# Side-chain requirements of a nanobody against a bacterial SH3 domain protein

A protein surface that mixes charged and nonpolar side chains poses a chemical problem: a binder must cover the exposed hydrocarbon while leaving each charge in reach of water or a partner. The site considered here is such a surface, with valine and leucine lying among arginine, lysine and aspartate on a set of strands beside a proline-rich loop. It belongs to the histone acetyltransferase Rv0428c-like SH3 domain-containing protein from Micrococcaceae.

Target sequence: MLNIDDLRPGDRVVLRYRLDQPAPTGHGETLTDALGEIVTVTETSVSVQTRREVVTVKRSRITHAKRVPPPPPRRARRPQQQ

Starting nanobody (VHH): QVQLVETGGGLVQPGGSLRLSCTASGYTDYYLASNWVRQAPGKGLEWLSGIDGFDGSIYYVDSVKGRFTISRDNAKNTLYLQMNSLQPDDTAVYFCARSFFPHHPNLMLYWGQGTQVTVSS

Predicted starting complex, target first:
Amino acid sequence: MLNIDDLRPGDRVVLRYRLDQPAPTGHGETLTDALGEIVTVTETSVSVQTRREVVTVKRSRITHAKRVPPPPPRRARRPQQQ
Amino acid sequence: QVQLVETGGGLVQPGGSLRLSCTASGYTDYYLASNWVRQAPGKGLEWLSGIDGFDGSIYYVDSVKGRFTISRDNAKNTLYLQMNSLQPDDTAVYFCARSFFPHHPNLMLYWGQGTQVTVSS
Repeated sequence: MLNIDDLRPGDRVVLRYRLDQPAPTGHGETLTDALGEIVTVTETSVSVQTRREVVTVKRSRITHAKRVPPPPPRRARRPQQQ
Repeated sequence: QVQLVETGGGLVQPGGSLRLSCTASGYTDYYLASNWVRQAPGKGLEWLSGIDGFDGSIYYVDSVKGRFTISRDNAKNTLYLQMNSLQPDDTAVYFCARSFFPHHPNLMLYWGQGTQVTVSS
């Protein structure tokens, strides 16, 4: 059950959310994940500091959220088109 | 640092059964979801089943419900897929994979090398 009202600045989280448009690479994905520390929560959005950038996500686009423990291993994936 | 290794694939006749295992080595983050994904010849990746790492909820794609059972043994760091009533169109390379949330092969963080399952008479 998604409950973003319980999330506060300083929480380490992973969010899964819908993209406005398919990913720029043309792979067609319409969902993505953001992992990091919440820096801002507004009435309409949540901003997360990831390793690379601050990602701001509309609350209405978030499909899944959870608080997470210390950082997981870095992603080493690259999706393969078959 | 985590490595995933699938075993248990092979050749089986239609109607047969196989049990796949996926053993993790290295650090295992309990909160990550565990997934089985397959790739049939000439096709894309198909997510089959997953266990949410946080609450343990189990999910299946409709085409395998009732035939496939996912489970795990945390003491052995092993994920299982029991496959019954196998059909020729279950022929594929089977992968285990970890993600923040179940589903969506494009969002997997770690992949195993895969194990071949061939269903043929």

Residues are numbered sequentially along each chain, without an antibody numbering scheme. All structures and effects on binding described here are inferred by computation, and none has been observed experimentally. Each step makes substitutions in the template, the best nanobody so far, and is judged against it. Residues belong to the nanobody unless identified as the target's.

## CDR3 and the target strands

Step 1 makes the substitution F100L in CDR3. The phenylalanine lies against target V14, D33 and L35 and forms a backbone hydrogen bond with target K66. The variant is expected to be a much weaker binder, and it cannot be placed reliably on the target. Leucine is also hydrophobic, so the loss suggests that the size or flatness of the ring matters.

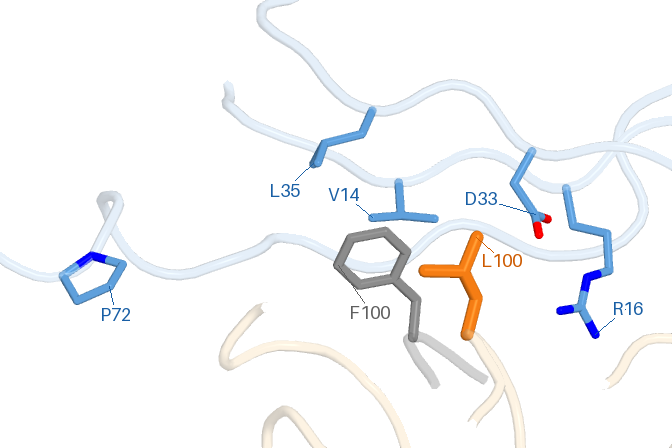
F100L, with the old side chain in gray, the new one in orange, and target V14, R16, D33, L35 and P72 in blue. In every panel, a dashed line is a polar contact in that particular model; the discussion ignores those that don't recur across predictions.

Step 2 pairs F100L with N106G, at a CDR3 asparagine that only grazes target E29. The pair is inferior by the score, again without a dependable bound structure. The penalty is smaller than for F100L alone, so glycine may let the loop adjust, although there are no contacts to confirm this.

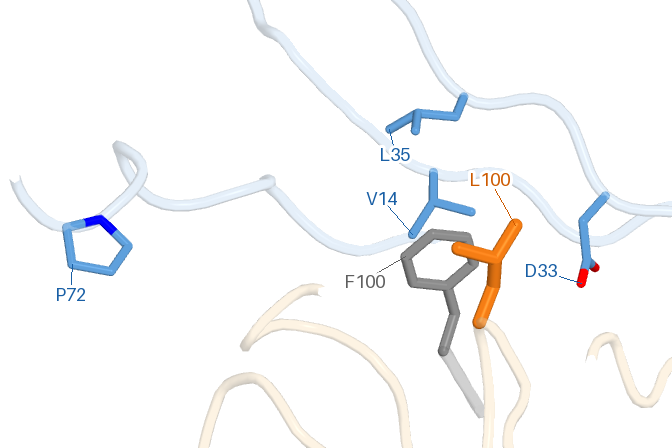
F100L beside target V14, D33, L35 and P72.

Step 3 combines D29R in CDR1 with L107A in CDR3. D29 just reaches target P72, while L107 rests on target R16, L31 and T32. A much weaker binder is expected, and no convincing complex emerges. Alanine would remove most of the leucine's packing surface, and arginine adds positive charge near a basic stretch of the target. Either could be responsible.

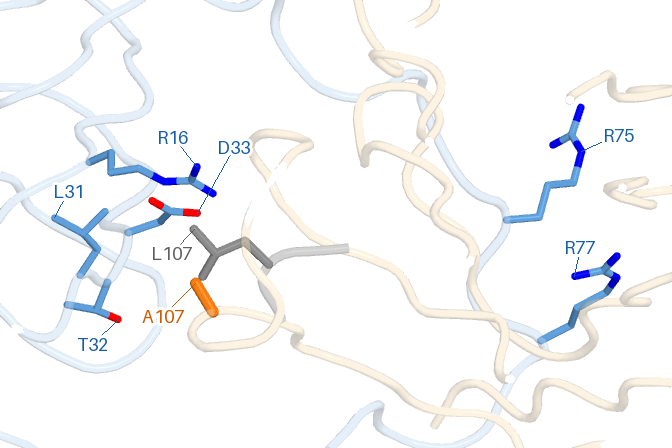
L107A with target R16, L31, T32, D33, R75 and R77.

Step 4 introduces H104E, replacing a CDR3 histidine that contacts target L31. The variant is about level with the template by the score and is not retained. Glutamate lies against both L31 and R16 of the target, and F54 in CDR2 gains a contact with target V68. An acid is a plausible neighbor for arginine, but no salt bridge appears, and the added packing brings no clear benefit.

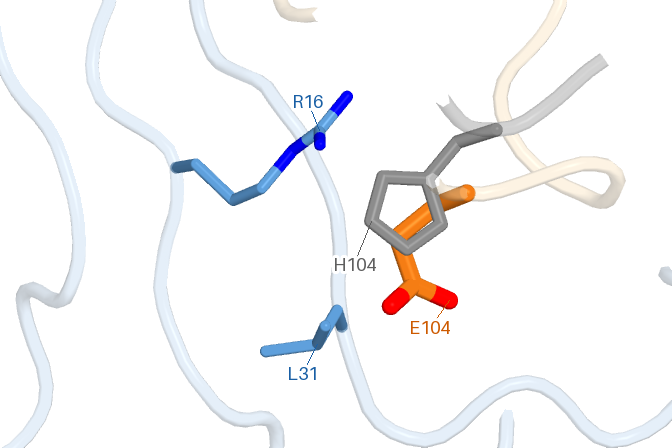
H104E next to target R16 and L31.

In step 5, H103G removes the adjacent histidine side chain, which has only a marginal contact with target R16. Predicted binding is essentially unchanged, and the template stays. The glycine makes no persistent contact, and the imidazole it replaces appears dispensable.

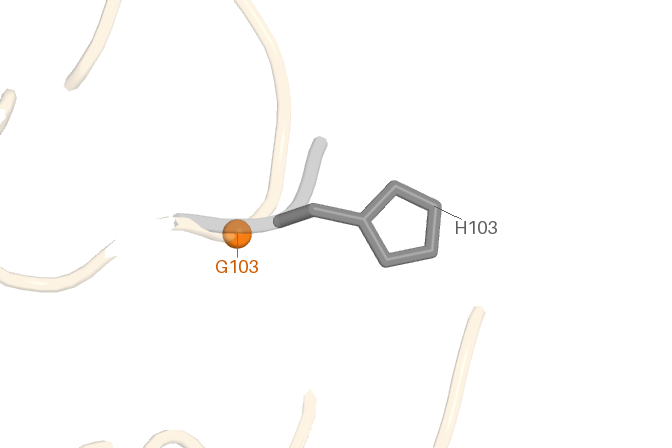
H103G, with no target residue close enough to be drawn.

Step 6 tests L107R, putting a charge where leucine meets target R16, L31 and T32. This variant is expected to be a weaker binder, and its position on the target is uncertain. A guanidinium group probably fits poorly here, being costly to remove from water and liable to repel target R16.

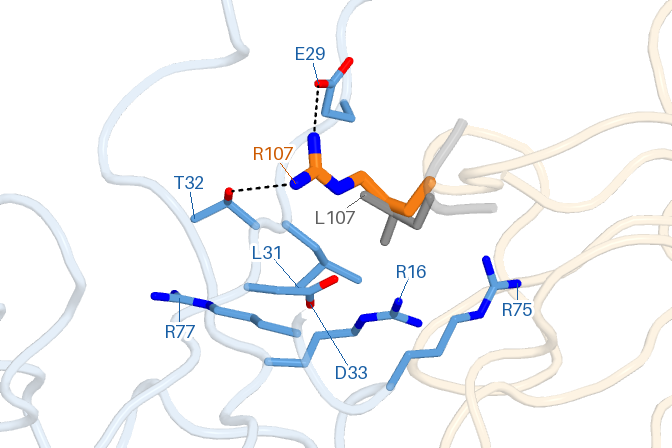
L107R among target residues including R16, E29, L31, T32 and D33.

Step 7 joins H103G and H104E, replacing the histidines near target R16 and L31, respectively. The combination is superior by the score and becomes the template. G103 lightly brushes target R16, E104 packs against target R16 and L31, and F54 again reaches target V68. These contacts resemble those of step 4, so they do not explain why the pair achieves what neither substitution does alone. Possibly the flexible glycine lets the glutamate settle with less strain.

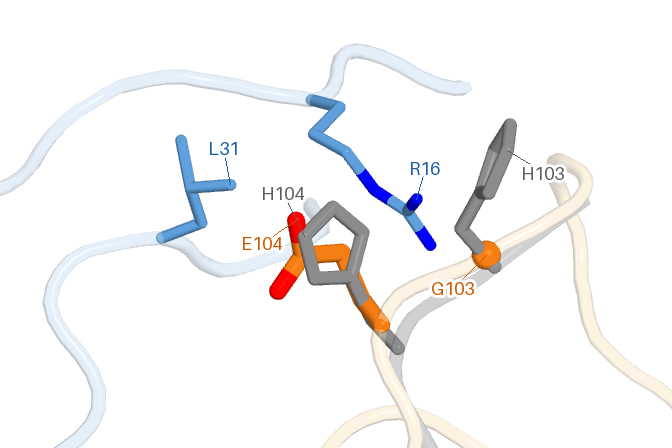
H103G and H104E with target R16 and L31.

## CDR3 and its flanking loops

Step 8 makes Y27F in CDR1 together with L107W. Y27 is at the limit of contact with target P72, and L107 still covers target R16, L31 and T32. The result is inferior by the score. F27 has no lasting contact, and W107 keeps target R16 and L31 but loses T32. E104 also loses its packing on target R16 and L31, which suggests that the bulky indole crowds it out, though an effect of Y27F cannot be excluded.

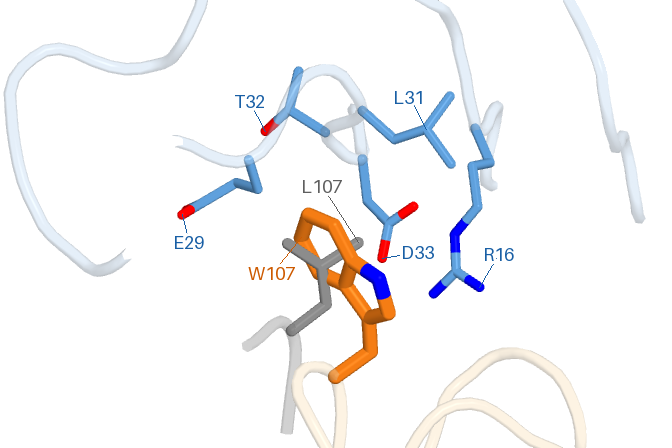
L107W beside target R16, E29, L31, T32 and D33.

Step 9, F101M, alters the most widely connected residue of CDR3, which touches target M1, V14, R16, H64, A65 and K66. The variant is expected to be a far weaker binder and has no well-defined binding mode. A flexible methionine probably cannot reproduce the broad, rigid face that phenylalanine presents to this cluster.

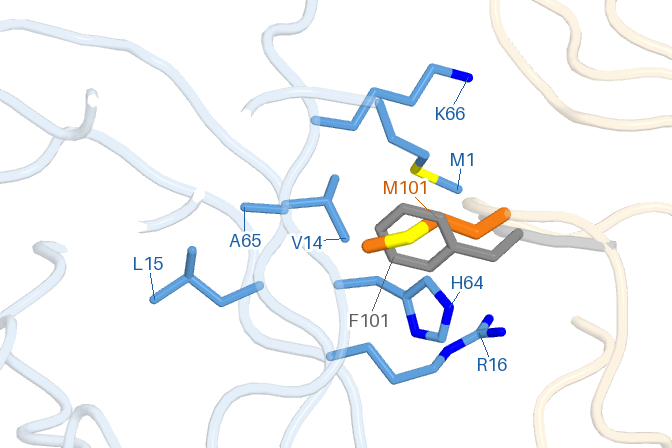
F101M surrounded by target M1, V14, L15, R16, H64, A65 and K66.

Step 10 shrinks two side chains through F54L and L107A. In this template, F54 of CDR2 runs along target K66, R67, V68 and P69, while L107 sits on target R16, L31 and T32. A weaker binder is expected, and the complex cannot be modelled with confidence. Lost hydrophobic packing is a likely cause, but it cannot be assigned to either position.

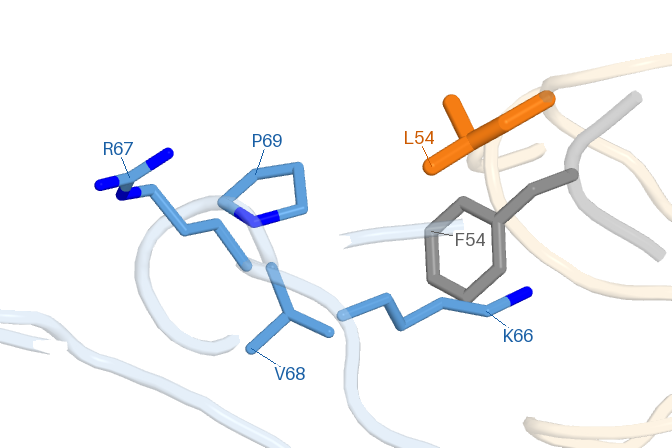
F54L alongside target K66, R67, V68 and P69.

Step 11 couples S34M in CDR1 with F54D. The serine has no regular target contact, whereas the phenylalanine covers the target segment from K66 to P69. The variant is expected to be a stronger binder, and both substitutions enter the template. D54 packs against target K66 and forms a salt bridge with it, and Y31 gains a backbone hydrogen bond to the same lysine. Charge pairing may therefore be worth more here than the ring's wider coverage. M34 makes no steady contact, but it could contribute by altering the support beneath CDR1.

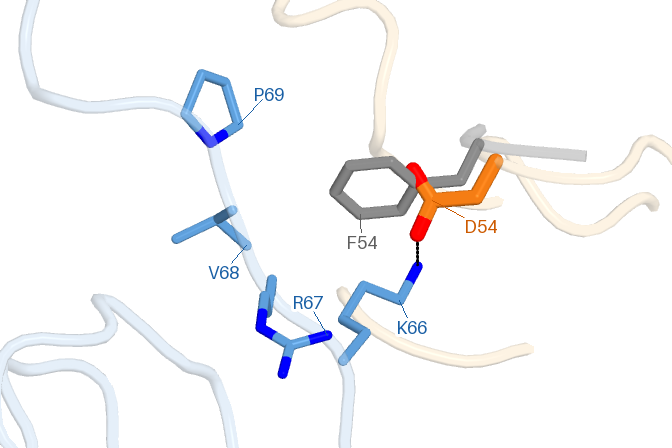
F54D with target K66, R67, V68 and P69.

Step 12 introduces Y30F and F100V. Y30 in CDR1 leans on target P69, and F100 retains its packing on target V14, D33 and L35 and its backbone bond to target K66. The variant is far inferior by the score, with no trustworthy placement. Given step 1, the short, branched valine is a reasonable suspect, although removal of the Y30 hydroxyl is not tested separately.

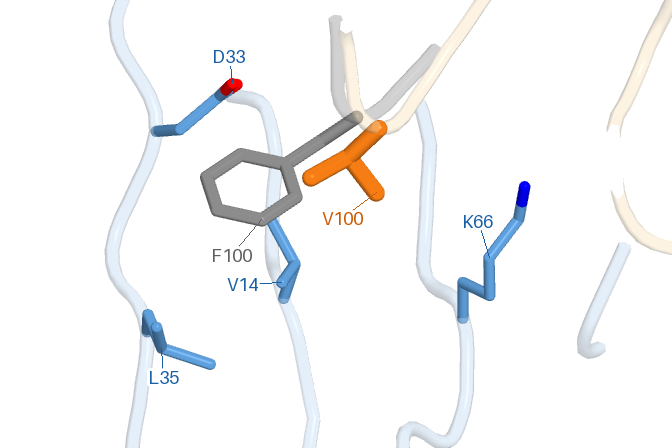
F100V near target V14, D33, L35 and K66.

Step 13 places tyrosine at two CDR3 positions: F100Y over target V14, D33 and L35, and L107Y over target R16, L31 and T32. The design is expected to be a much weaker binder, and no reliable arrangement is found. The hydroxyl at position 100 may be awkward to bury, or the ring at 107 may be too large. The two explanations cannot be separated.

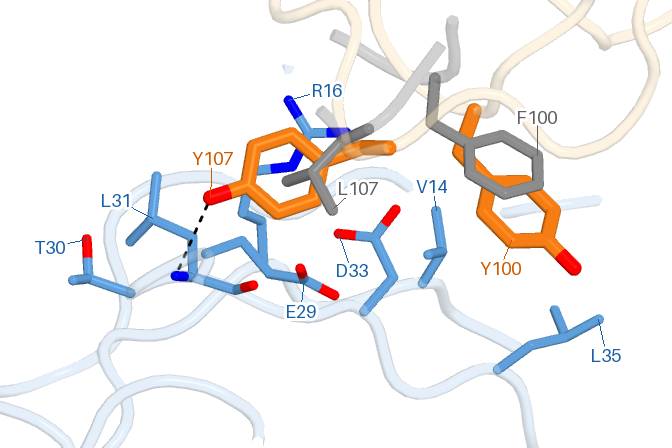
F100Y and L107Y with target V14, R16, E29, T30, L31, D33 and L35.

## CDR1, the proline-rich loop and the adjoining strands

Step 14 makes Y31I in CDR1, where tyrosine packs against target V68 and P69 and has a backbone hydrogen bond to target K66. The variant is superior by the score and is adopted as the template. I31 keeps the hydrogen bond but gives up the packing, and the nanobody shifts on the target. Y30 leaves target P69 to contact target L35 and hydrogen-bond with target R12, while D29 settles against target P72. In exchange, D52 in CDR2 loses its salt bridge to target K66, and F100 loses target L35. The gain seems to arise from this reseating, which the smaller side chain may permit.

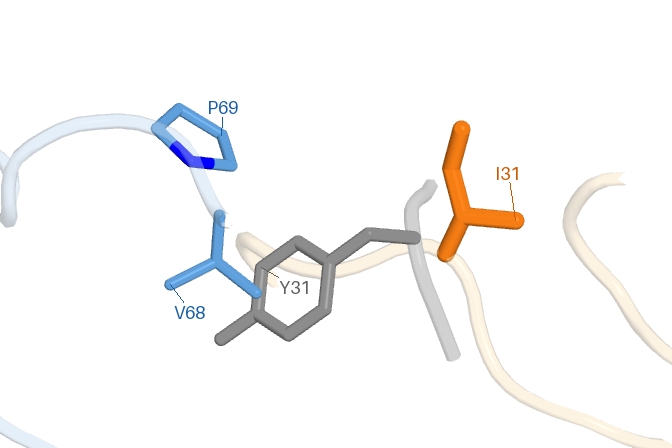
Y31I beside target V68 and P69.

In step 15, D29A trims the aspartate that now rests on target P72. A weaker binder is expected. Alanine still touches the proline, and F101 adds a contact with target M1, so packing does not account for the decline. The carboxylate may offer longer-range attraction to the arginines of the target's tail, or help to shape CDR1. Either would be compatible with the result for D29R in step 3.

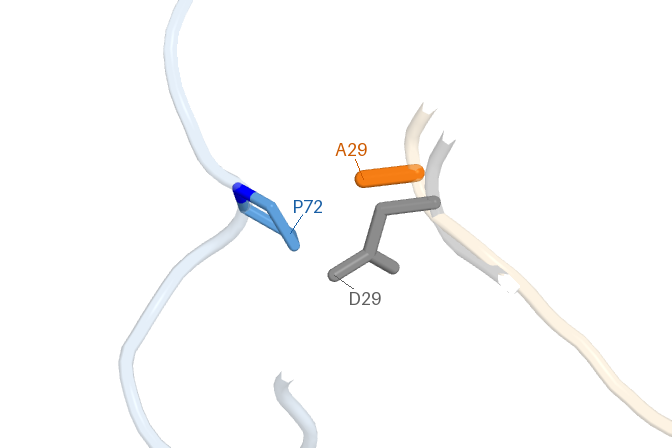
D29A next to target P72.

Step 16 combines D29Y with F101M. D29 contacts target P72, while F101 packs among target V14, R16, H64, A65 and K66 and makes a backbone hydrogen bond to that arginine. The pair is far inferior by the score. Y29 keeps target P72 and hydrogen-bonds to the backbone of target P69. M101 preserves most of the ring's partners, losing target A65 and adding target M1 and L15.

The nanobody also moves, so that I31 meets target K66 and P69 and D52 regains its salt bridge, but Y30 loses target R12, L35 and V68. The new contacts apparently do not make up for what is lost. Step 9 points to methionine as a liability, though D29Y may share the responsibility.

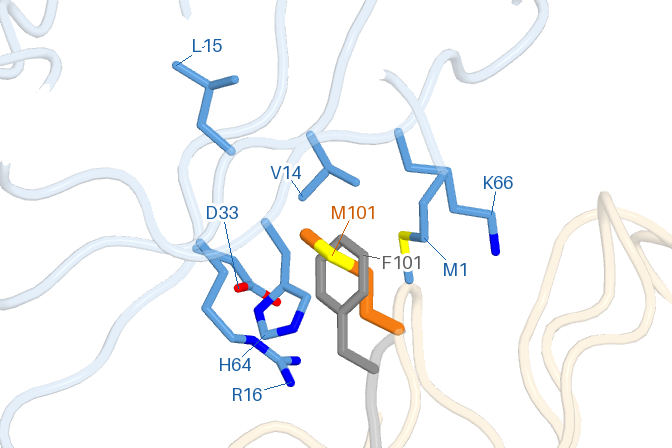
F101M among target M1, V14, L15, R16, D33, H64 and K66.

Step 17 applies L107W alone, enlarging the side chain that lies on target R16, L31 and T32. The variant is expected to be a much weaker binder, with no credible bound orientation. Here the loss can be attributed to tryptophan, which supports the crowding inferred in step 8 on an earlier template.

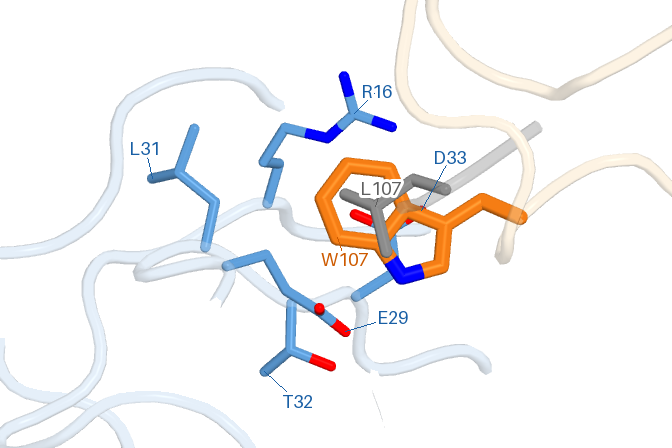
L107W with target R16, E29, L31, T32 and D33.

## The interface as a whole

The best design is the template established in step 14, carrying Y31I, S34M, F54D, H103G and H104E. It is far superior to the starting nanobody by the score, and its interface is predicted with moderate confidence.

Final nanobody: QVQLVETGGGLVQPGGSLRLSCTASGYTDYILAMNWVRQAPGKGLEWLSGIDGDDGSIYYVDSVKGRFTISRDNAKNTLYLQMNSLQPDDTAVYFCARSFFPGEPNLMLYWGQGTQVTVSS

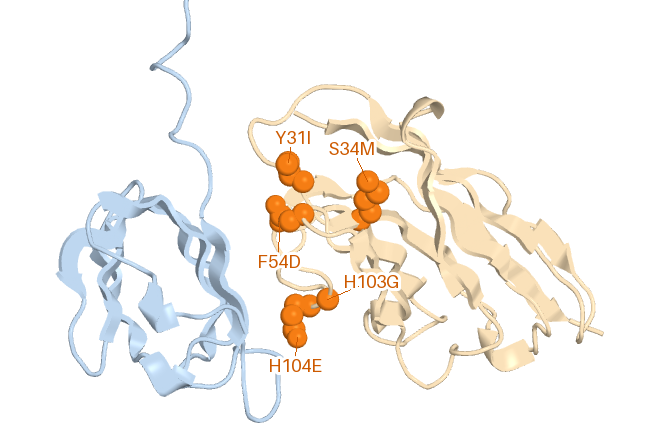
The final complex, with the target in pale blue, the nanobody in pale orange, and side chains that differ from the start as orange spheres.

The predictions favor a hydrophobic CDR3 core on the target strands: phenylalanine at 100 over target V14 and D33, phenylalanine at 101 among target V14, R16 and H64 to K66, and leucine at 107 against target R16, L31 and T32. Backbone hydrogen bonds, from F100 to target K66 and from F101 and P102 to target R16, accompany this packing. Shape appears to count as well as hydrophobicity, since every variant altering position 100, 101 or 107 is inferior. The clearest substitutions to avoid are leucine at 100, methionine at 101, and arginine or tryptophan at 107.

Around this core, the predictions favor acidic side chains. These are aspartate at 29 by the target's proline-rich loop, aspartate at 54 paired with target K66 (tested only with M34), and glutamate at 104 beside target R16 (helpful only with G103). In CDR1 they prefer isoleucine to tyrosine at 31, in an arrangement that preserves the backbone bond to target K66 and lets Y30 reach target R12 and L35.